# Shaping an antibody against the antitoxin HigA

Our target is a bacterial addiction module antidote protein of the HigA family, or possibly one domain of it. The site is a patch of helices and adjoining loops, where charged side chains sit beside hydrophobic ones.

Here is the target: MTMRMLNPPHPGDFIRTEIIDAHGLTVTAAAQTLGVSRPALSSLLNGKASLSGDMALRLEKAFGVDMETLMRMQSSYDIAQARQRERTIRVRRYQPAPVRA

And here is the starting antibody Fv: VH: EVQLLESGGGLVQPGGSLRLSCAASGFTIIYSVMSWVRQAPGKGLEWVSSIAAFSGSTYYADSVKGRFTISRDNSKNTLYLQMNSLRAEDTAVYYCARALGGFRKDGSSQAVWGQGTTVTVSS VL: QAVLTQPASLSASPGASASLTCTLRSGFNVGDSIIYWYQQKPGSPPQYLLRYASDSDKQQGSGVPSRFSGSKDASANAGILLISGLQSEDEADYYCMIHNNGRTVFGGGTKLTVL

A model of the two together, with the target as the first chain:
């Protein structure tokens, strides 16, 4: 399980560098390829929006990276971010009331 | 810290074979496009091959297509270049590179290059 | 015909500016390309400087001084690396690069001499 604890990249950062730039596409051209507005794509790439299922499917169709893989990146990123806040989130394990005989 | 360390270079005769390795640390290679770039003595940079993040699609320069094979072993976090049917013109320093540039918002790394490993193809 | 053409050499004085060009072959449009720039000093691997697609889509490499900047000259179909306030340590080889359909192409490089 330790491999899942590596600091995963933000999904937008991965998509920009490893998919869009790697194919030689500008943000404008990539937005056209994906059938989305440029502002919507830019928000994802700059980390201002989370990766949606619809966008993940568009990326799979256009570029061949499984949408499941992309959504797992989003989930892994969210888990890592939440773990950074672990000490400030104070919740005790639920304890059912004792049963009396 | 992100590091790439190439190995496996050496002297080989024309027609021979050699396997280069690139050990990656500080990141997981399946998350990045990984590339081999070579530089012949006194010459410029020449892209050799790349392997896409996750899908594993491979791309080759025309000069090496059919003779070289890029691959990765994700369990060892290592990139490979199998070079067959070597020619004198394959003599170069071979660099392993992550992403060949790019945008990383966490500030950890953009492009990362190894120090290179030397391949000499000579009779 | 080479996809990317760079002049083989360029000289400039300390404190001056150098403008390094990277011309795309006919059939490629600089407006549709992301231009990457690398610096290489003798005995060392190349180092990423920056990439430029437009003023709203560009990136400076980590630790790269702001006196290094990218632009494009659409009429010349060329990417441009501008180095202002030249220093002796800027003497190096400079390569441009593009990605196209998953493939990568480097220019031939420009040797910058700072006299």
């Amino acid at each position: 399980m330790t491999m899942r604890m590596l600091n995963p990249p933000h999904p937008g950062d991965f998509i920009r560098t490893e998919i869009i730039d790697a194919h030689g596409l500008t943000v404008t051209a990539a937005a056209q390829t994906l059938g989305v507005s440029r502002p919507a794509l830019s928000s994802l790439l700059n980390g201002k929006a989370s990766l949606s299922g619809d966008m993940a499917l568009r990326l799979e169709k256009a570029f061949g990276v499984d949408m499941e893989t992309l959504m797992r990146m989003q989930s892994s990123y969210d888990i890592a971010q939440a773990r950074q806040r672990e000490r400030t989130i104070r919740v005790r394990r639920y304890q059912p009331a004792p049963v009396r005989a | 810290e992100v590091q790439l360390l190439e190995s496996g270079g050496g002297l080989v005769q024309p027609g021979g074979s050699l396997r280069l390795s690139c050990a990656a640390s500080g990141f997981t290679i399946i998350y990045s496009v990984m590339s081999w770039v070579r530089q012949a003595p006194g010459k410029g940079l020449e892209w050799v091959s790349s392997i896409a993040a996750f899908s594993g699609s491979t791309y080759y320069a025309d000069s090496v297509k059919g003779r070289f094979t890029i691959s990765r072993d994700n369990s060892k976090n290592t990139l490979y270049l199998q070079m067959n049917s070597l020619r004198a013109e394959d003599t170069a320093v071979y660099y392993c590179a992550r992403a060949l540039g790019g945008f990383r918002k966490d500030g950890s790394s953009q492009a990362v290059w190894g120090q290179g490993t030397t391949v000499t193809v000579s009779s | 015909q080479a996809v990317l053409t760079q002049p083989a050499s360029l000289s400039a004085s300390p404190g001056a500016s150098a403008s390094l060009t990277c011309t795309l072959r006919s059939g490629f449009n600089v407006g549709d390309s992301i231009i990457y720039w690398y610096q290489q000093k003798p005995g060392s691997p190349p180092q990423y400087l920056l990439r430029y697609a437009s003023d709203s889509d560009k990136q400076q490499g980590s630790g790269v001084p702001s006196r290094f900047s990218g632009s494009k000259d659409a009429s010349a179909n060329a990417g441009i690396l501008l180095i202002s306030g030249l220093q002796s340590e800027d003497e190096a080889d400079y390569y441009c690069m593009i990605h196209n359909n998953g493939r990568t192409v480097f220019g031939g490089g420009t040797k910058l001499t700072v006299l």

Numbering runs sequentially along each chain, and antibody residues are marked heavy or light. Every structure and outcome here is a computed prediction, with no binding experiment behind it. At each step, a script makes one or more replacements in the best design so far, which we call the working design.

## 1. Heavy position 104

We begin in heavy CDR3, with R to F at position 104. The arginine lies against target D13 and forms a salt bridge with target E18.

Predicted binding is far weaker, so we keep the starting design. The variant cannot be placed reliably on the target. Losing the charge pair may be too costly with the rest of the interface as it stands.

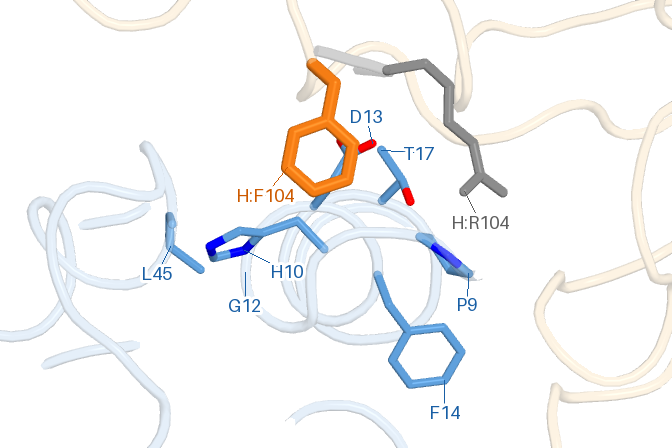
Heavy R (gray) to F (orange) at position 104, overlaid on the earlier pose, with target residues including H10, D13 and F14 in blue. In every panel, a dashed line is a polar contact in that particular model; some don't hold up in repeat predictions, and the text doesn't count them.

## 2. Heavy positions 33, 99 and 104

Now the heavy chain takes V to F at position 33, A to L at position 99 and R to F at position 104. All three original residues meet target E18: heavy V33 through packing and a backbone hydrogen bond, heavy A99 marginally, and heavy R104 through its salt bridge.

Again, predicted binding is much weaker, and nothing is kept. No dependable pose emerges. The arginine replacement could account for this alone, so we learn little about its companions.

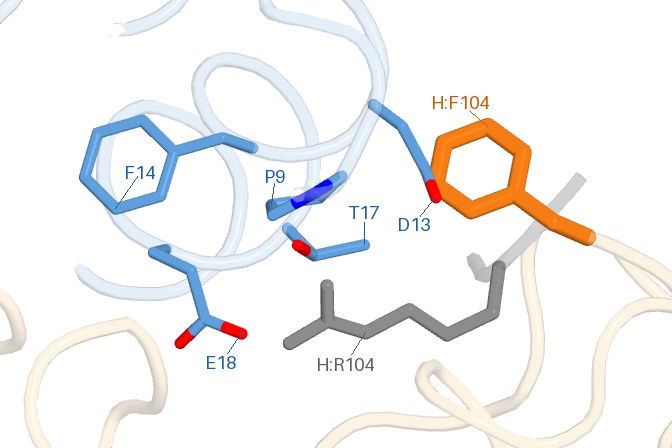
Heavy R to F at position 104, overlaid on the earlier pose near target D13, F14 and E18.

## 3. Heavy position 28

In heavy CDR1 we try T to V at position 28, where threonine grazes target L6.

Predicted binding is about the same, and threonine stays. Valine rests against target M3, R4 and M5, but chain ends are often flexible, which may make these contacts worth little.

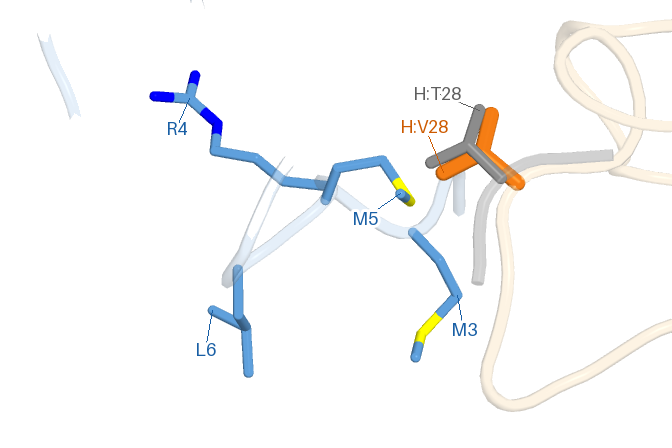
Heavy T to V at position 28, beside target M3 through L6.

## 4. Light position 56

Light CDR2 takes S to G at position 56. The serine only just reaches target R38.

This leaves predicted binding essentially unchanged, and we keep serine. Glycine makes no lasting target contact, suggesting that the original touch contributes little here.

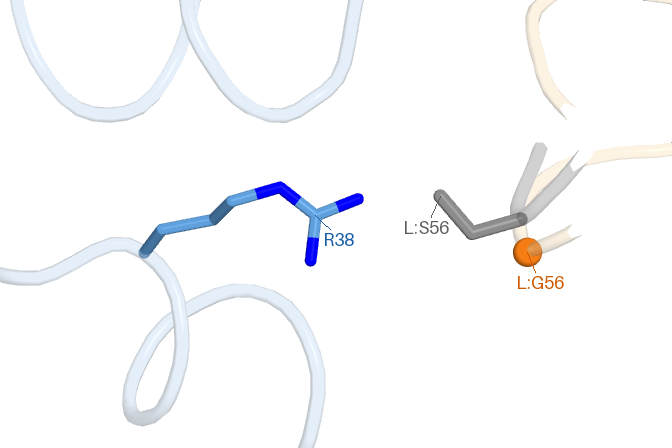
Light S to G at position 56, near target R38.

## 5. Light position 100

Next is N to Y at position 100 in light CDR3, where asparagine brushes target H23.

We see no real change in predicted binding, so the working design stands. Tyrosine also merely brushes that histidine; its larger ring apparently finds no useful new surface.

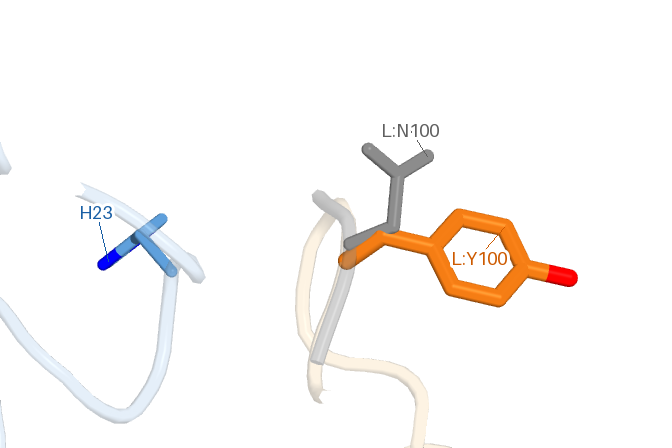
Light N to Y at position 100, near target H23.

## 6. Heavy positions 54 and 104, light position 99

Here the heavy chain takes F to L at position 54, in CDR2, and R to F at position 104, while light CDR3 takes H to M at position 99. Heavy F54 contacts target F14, T69 and M73, heavy R104 meets target D13 and E18, and light H99 rests on target A22.

Predicted binding is stronger, and all three replacements enter the working design. Heavy L54 retains target F14 and T69, heavy F104 retains target D13 without the salt bridge, and light M99 stays on target A22. Elsewhere, heavy L100 gains packing against target A22, heavy F103 gains a backbone hydrogen bond to target D13, and heavy Y31 loses target P9.

Notice that the replacement so costly in step 1 is accommodated in this company. Perhaps the loops settle differently, but we cannot credit any single change.

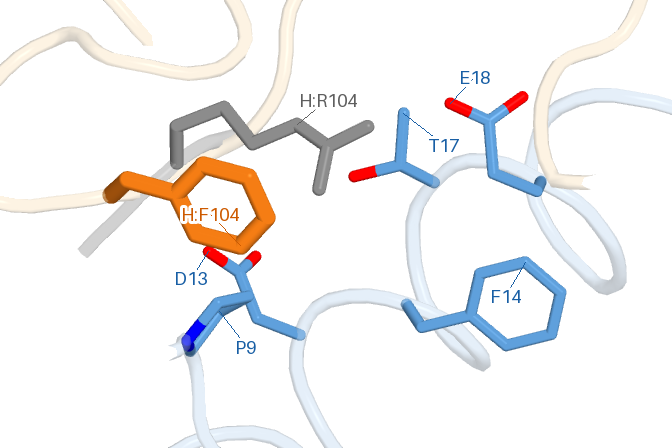
Heavy R to F at position 104, with target D13, F14, T17 and E18.

## 7. Heavy position 103

Next door in heavy CDR3 comes F to W at position 103. Phenylalanine lies against target R16 and makes that backbone hydrogen bond to target D13.

Predicted binding holds level, so phenylalanine remains. Tryptophan preserves both contacts and adds a hydrogen bond to target D21, while light R51 no longer sits close to the like-charged target R16. These changes look favorable, so the contacts do not explain the flat result.

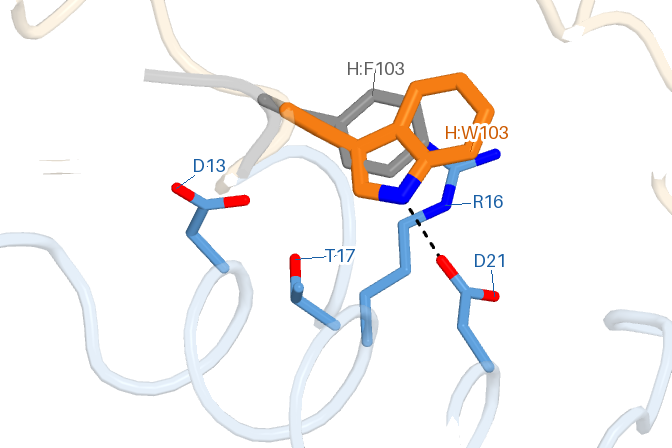
Heavy F to W at position 103, among target D13, R16, T17 and D21.

## 8. Heavy position 32

In heavy CDR1 we make S to T at position 32, where serine skims target E18.

The result is weaker predicted binding, and we keep serine. Threonine actually makes fuller contact with the glutamate. Its extra methyl may crowd the loop or hinder solvation of the charge, although the contacts alone cannot tell us.

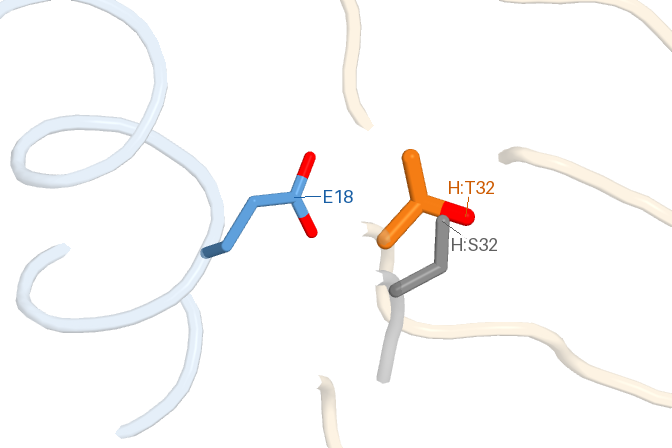
Heavy S to T at position 32, beside target E18.

## 9. Heavy position 31

The same heavy loop takes Y to H at position 31. Tyrosine sits against target F14 and M73.

Predicted binding hardly moves, and tyrosine stays. Histidine keeps only the methionine contact, suggesting that touching target F14 from here is dispensable.

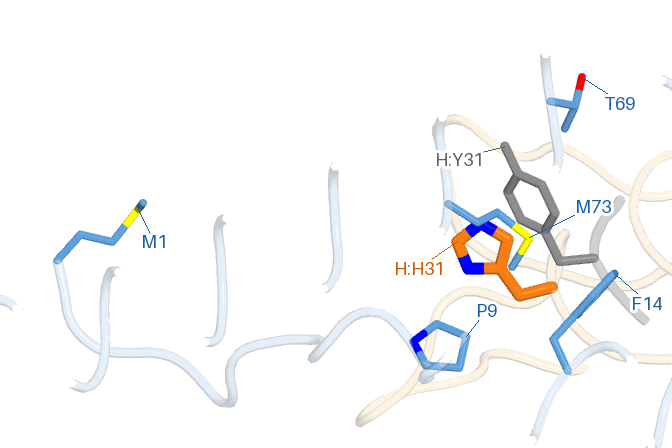
Heavy Y to H at position 31, with target residues including F14 and M73.

## 10. Light position 36

In light CDR1 we try Y to W at position 36. The tyrosine forms a hydrogen bond with target D21.

This gives stronger predicted binding, and we carry tryptophan forward. It trades the hydrogen bond for packing against target D21, and light R51, in the framework, now presses against that aspartate too. A plausible reading is that the broader ring improves the fit around their salt bridge.

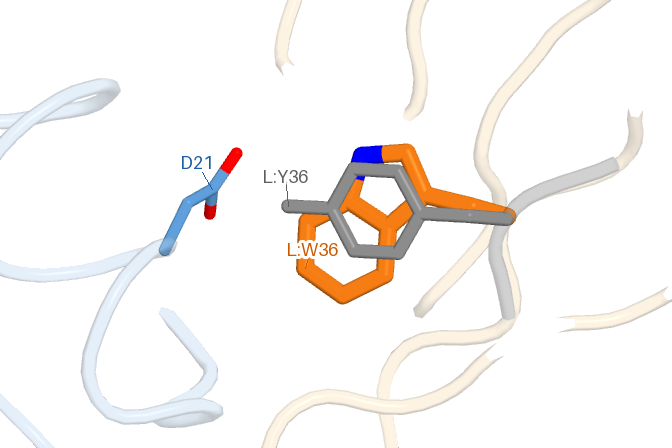
Light Y to W at position 36, beside target D21.

## 11. Heavy positions 31, 32 and 100

The heavy chain now takes Y to K at position 31, S to D at position 32 and L to Q at position 100. In the current model, the tyrosine contacts target M3, M5, F14 and M73, the serine grazes target E18, and the leucine meets target D21 and A22.

Predicted binding becomes far weaker, and we discard the set. Without a trustworthy pose, we can only infer why: polar side chains replace hydrophobic packing, and the new aspartate could repel target E18.

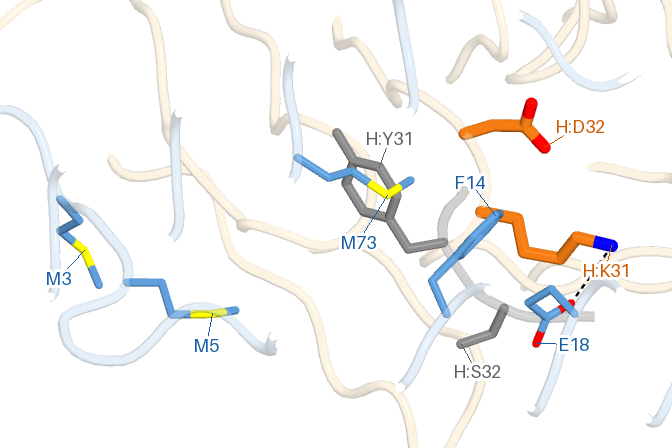
Heavy Y to K at position 31 and S to D at position 32, with target M3, M5, F14, E18 and M73.

## 12. Light position 102

Light CDR3 takes G to F at position 102. Glycine makes only glancing contact with target A22 and H23.

Predicted binding comes out stronger, so phenylalanine joins the working design. It lies against both residues and forms a backbone-to-backbone hydrogen bond with target A22. Light N101 gains a hydrogen bond to target H23, while light I34 exchanges contact with target D21 for target G24. The ring probably covers unused surface and helps seat the loop against the helix end.

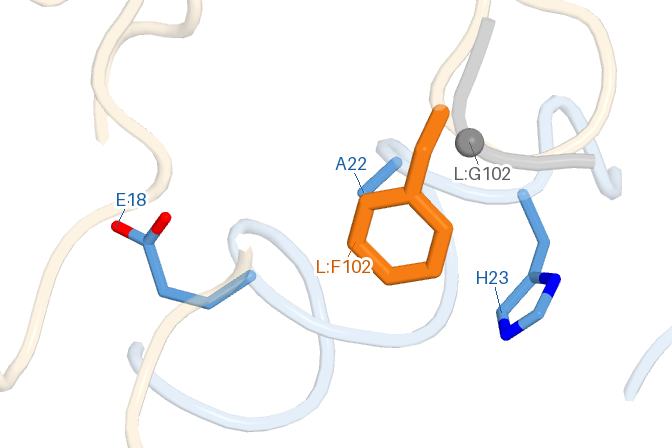
Light G to F at position 102, with target E18, A22 and H23.

## 13. Light position 101

Beside it in the light chain comes N to D at position 101. Asparagine hydrogen-bonds to target H23, both between backbones and through a side chain.

Predicted binding is much as before, and asparagine stays. Aspartate preserves those bonds, and heavy Y31 picks up target M5. The added charge seems to offer no advantage.

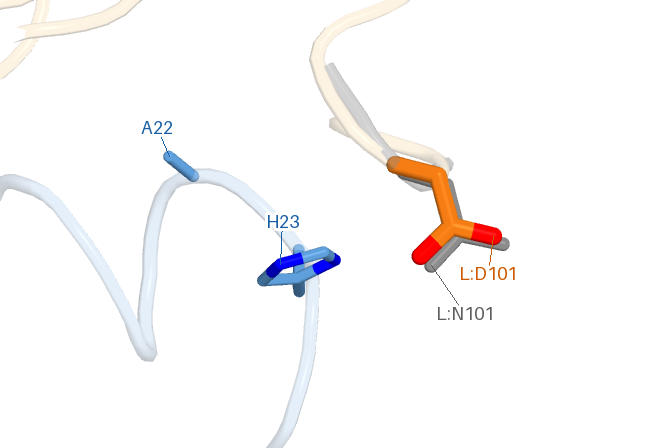
Light N to D at position 101, beside target A22 and H23.

## 14. Heavy position 108

In heavy CDR3 we try S to K at position 108, where serine has no consistent target contact.

There is no appreciable shift in predicted binding, so we retain serine. Lysine just reaches target N7, probably too loosely to matter.

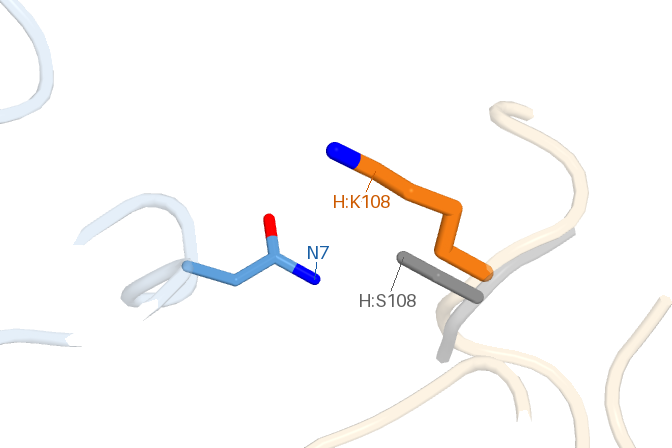
Heavy S to K at position 108, near target N7.

## 15. Heavy position 28

We revisit heavy T to V at position 28. In the present working design, threonine has no stable contact with the target.

Once more predicted binding is level, and threonine remains. Valine finds no regular partner either, consistent with a peripheral position. Heavy S109 gains a hydrogen bond to target D13, without evident benefit.

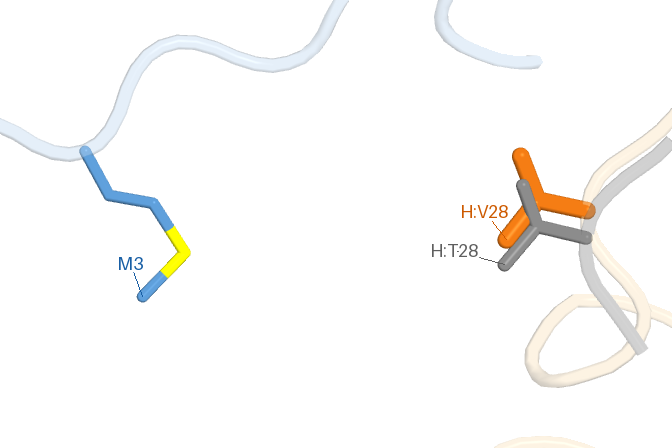
Heavy T to V at position 28, near target M3.

## 16. Heavy position 33, light positions 34 and 57

This step combines heavy V to N at position 33 with light I to W at position 34 and light D to Q at position 57. The valine holds target E18, and the isoleucine lies along target G24, L25 and T26. The aspartate forms a salt bridge with target R16, and both touches target V27 and hydrogen-bonds to its backbone.

Much weaker predicted binding follows, and none is kept. The pose is too uncertain to read contacts from. The lost charge pair and added bulk against the target loop are both suspects, but we cannot separate the three replacements.

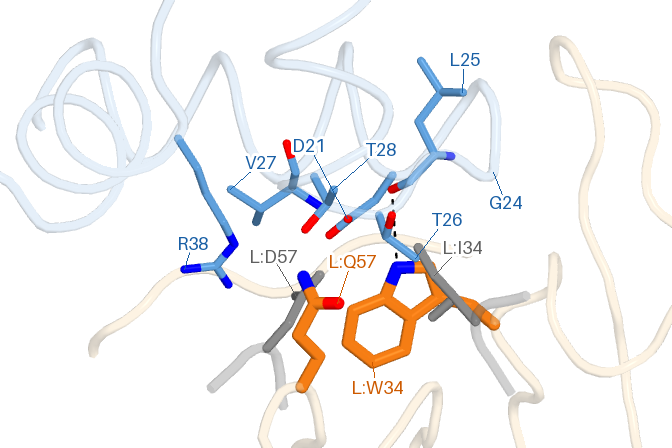
Light I to W at position 34 and D to Q at position 57, with target D21, G24 through T28, and R38.

## 17. Light position 34

Now light CDR1 takes I to Y at position 34 alone. Isoleucine, remember, rests on the target loop from G24 to T26.

Predicted binding is far weaker, so isoleucine stays. Tyrosine gives up that packing and hydrogen-bonds to target R16. Light R51 also loses its packing against target D21, and light S56 loses a hydrogen bond to target R38. The ring probably fits poorly and disturbs its neighbors, as tryptophan may in step 16.

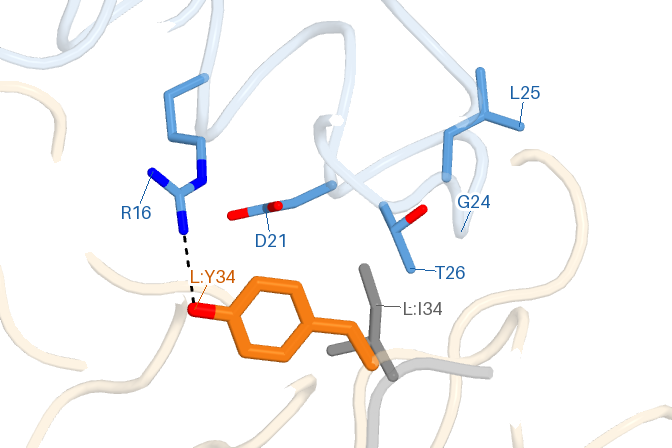
Light I to Y at position 34, with target R16, D21, G24, L25 and T26.

## 18. Heavy positions 30, 31 and 33

Heavy CDR1 takes I to S at position 30, Y to T at position 31 and V to F at position 33. The isoleucine has no persistent target contact, the tyrosine meets target F14 and M73, and the valine engages target E18.

Overall, predicted binding is about unchanged, and the working design stands. Heavy S30 remains unengaged, heavy T31 only grazes target F14 and E18, and heavy F33 loses the packing but keeps the backbone hydrogen bond to target E18. Heavy S109 gains a hydrogen bond to target D13, while light N101 loses one to target H23. The backbone bond may matter more than these side chains, though opposing effects could also cancel.

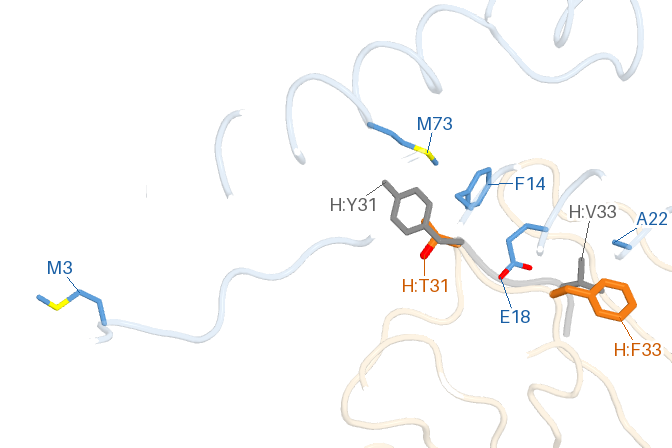
Heavy Y to T at position 31 and V to F at position 33, with target residues including F14, E18 and M73.

## What this target wants

The best design is the one from step 12: VH: EVQLLESGGGLVQPGGSLRLSCAASGFTIIYSVMSWVRQAPGKGLEWVSSIAALSGSTYYADSVKGRFTISRDNSKNTLYLQMNSLRAEDTAVYYCARALGGFFKDGSSQAVWGQGTTVTVSS VL: QAVLTQPASLSASPGASASLTCTLRSGFNVGDSIIWWYQQKPGSPPQYLLRYASDSDKQQGSGVPSRFSGSKDASANAGILLISGLQSEDEADYYCMIMNNFRTVFGGGTKLTVL

Its predicted binding is far stronger than at the start, with a confidently modelled interface. It carries heavy L54, heavy F104 and light M99 from step 6, light W36 from step 10, and light F102 from step 12.

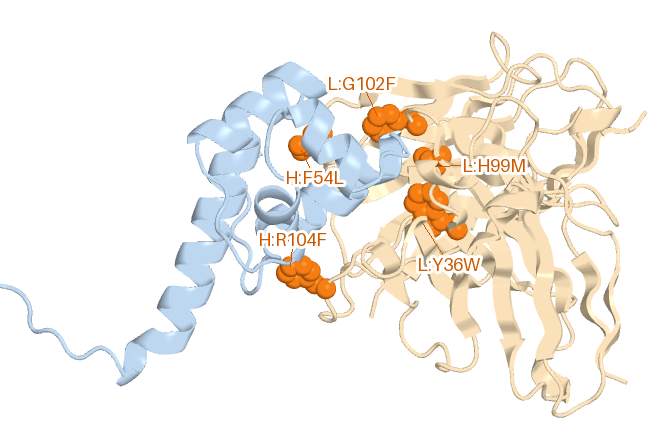
The whole final complex, with the target in pale blue, the binder in pale orange and side chains that differ from the start as orange spheres.

On the heavy side, the predictions favor hydrophobic packing supported by backbone hydrogen bonds. Heavy Y31, A53 and L54 gather around target F14, while heavy F104 covers target H10, D13, N46 and G47. Heavy V33 and F103 make the backbone bonds to target E18 and D13, respectively. The evidence supports heavy L54, heavy F104 and light M99 only as a set.

On the light side, the clearest individual gains come from aromatic rings: light W36 against target D21, and light F102 against target A22 and H23. The favored design also keeps compact, aliphatic light I34 on the target loop, a hydrogen-bonding residue at light position 101, and salt bridges from light R51 to target D21 and light D57 to target R16.

The predictions argue against a large ring at light position 34, threonine at heavy position 32, and making heavy positions 31, 32 and 100 more polar together. Extra contacts at the rim bring little. What they favor is closer packing around target D21, A22 and H23, with the neighboring backbone bonds and charge pairs preserved.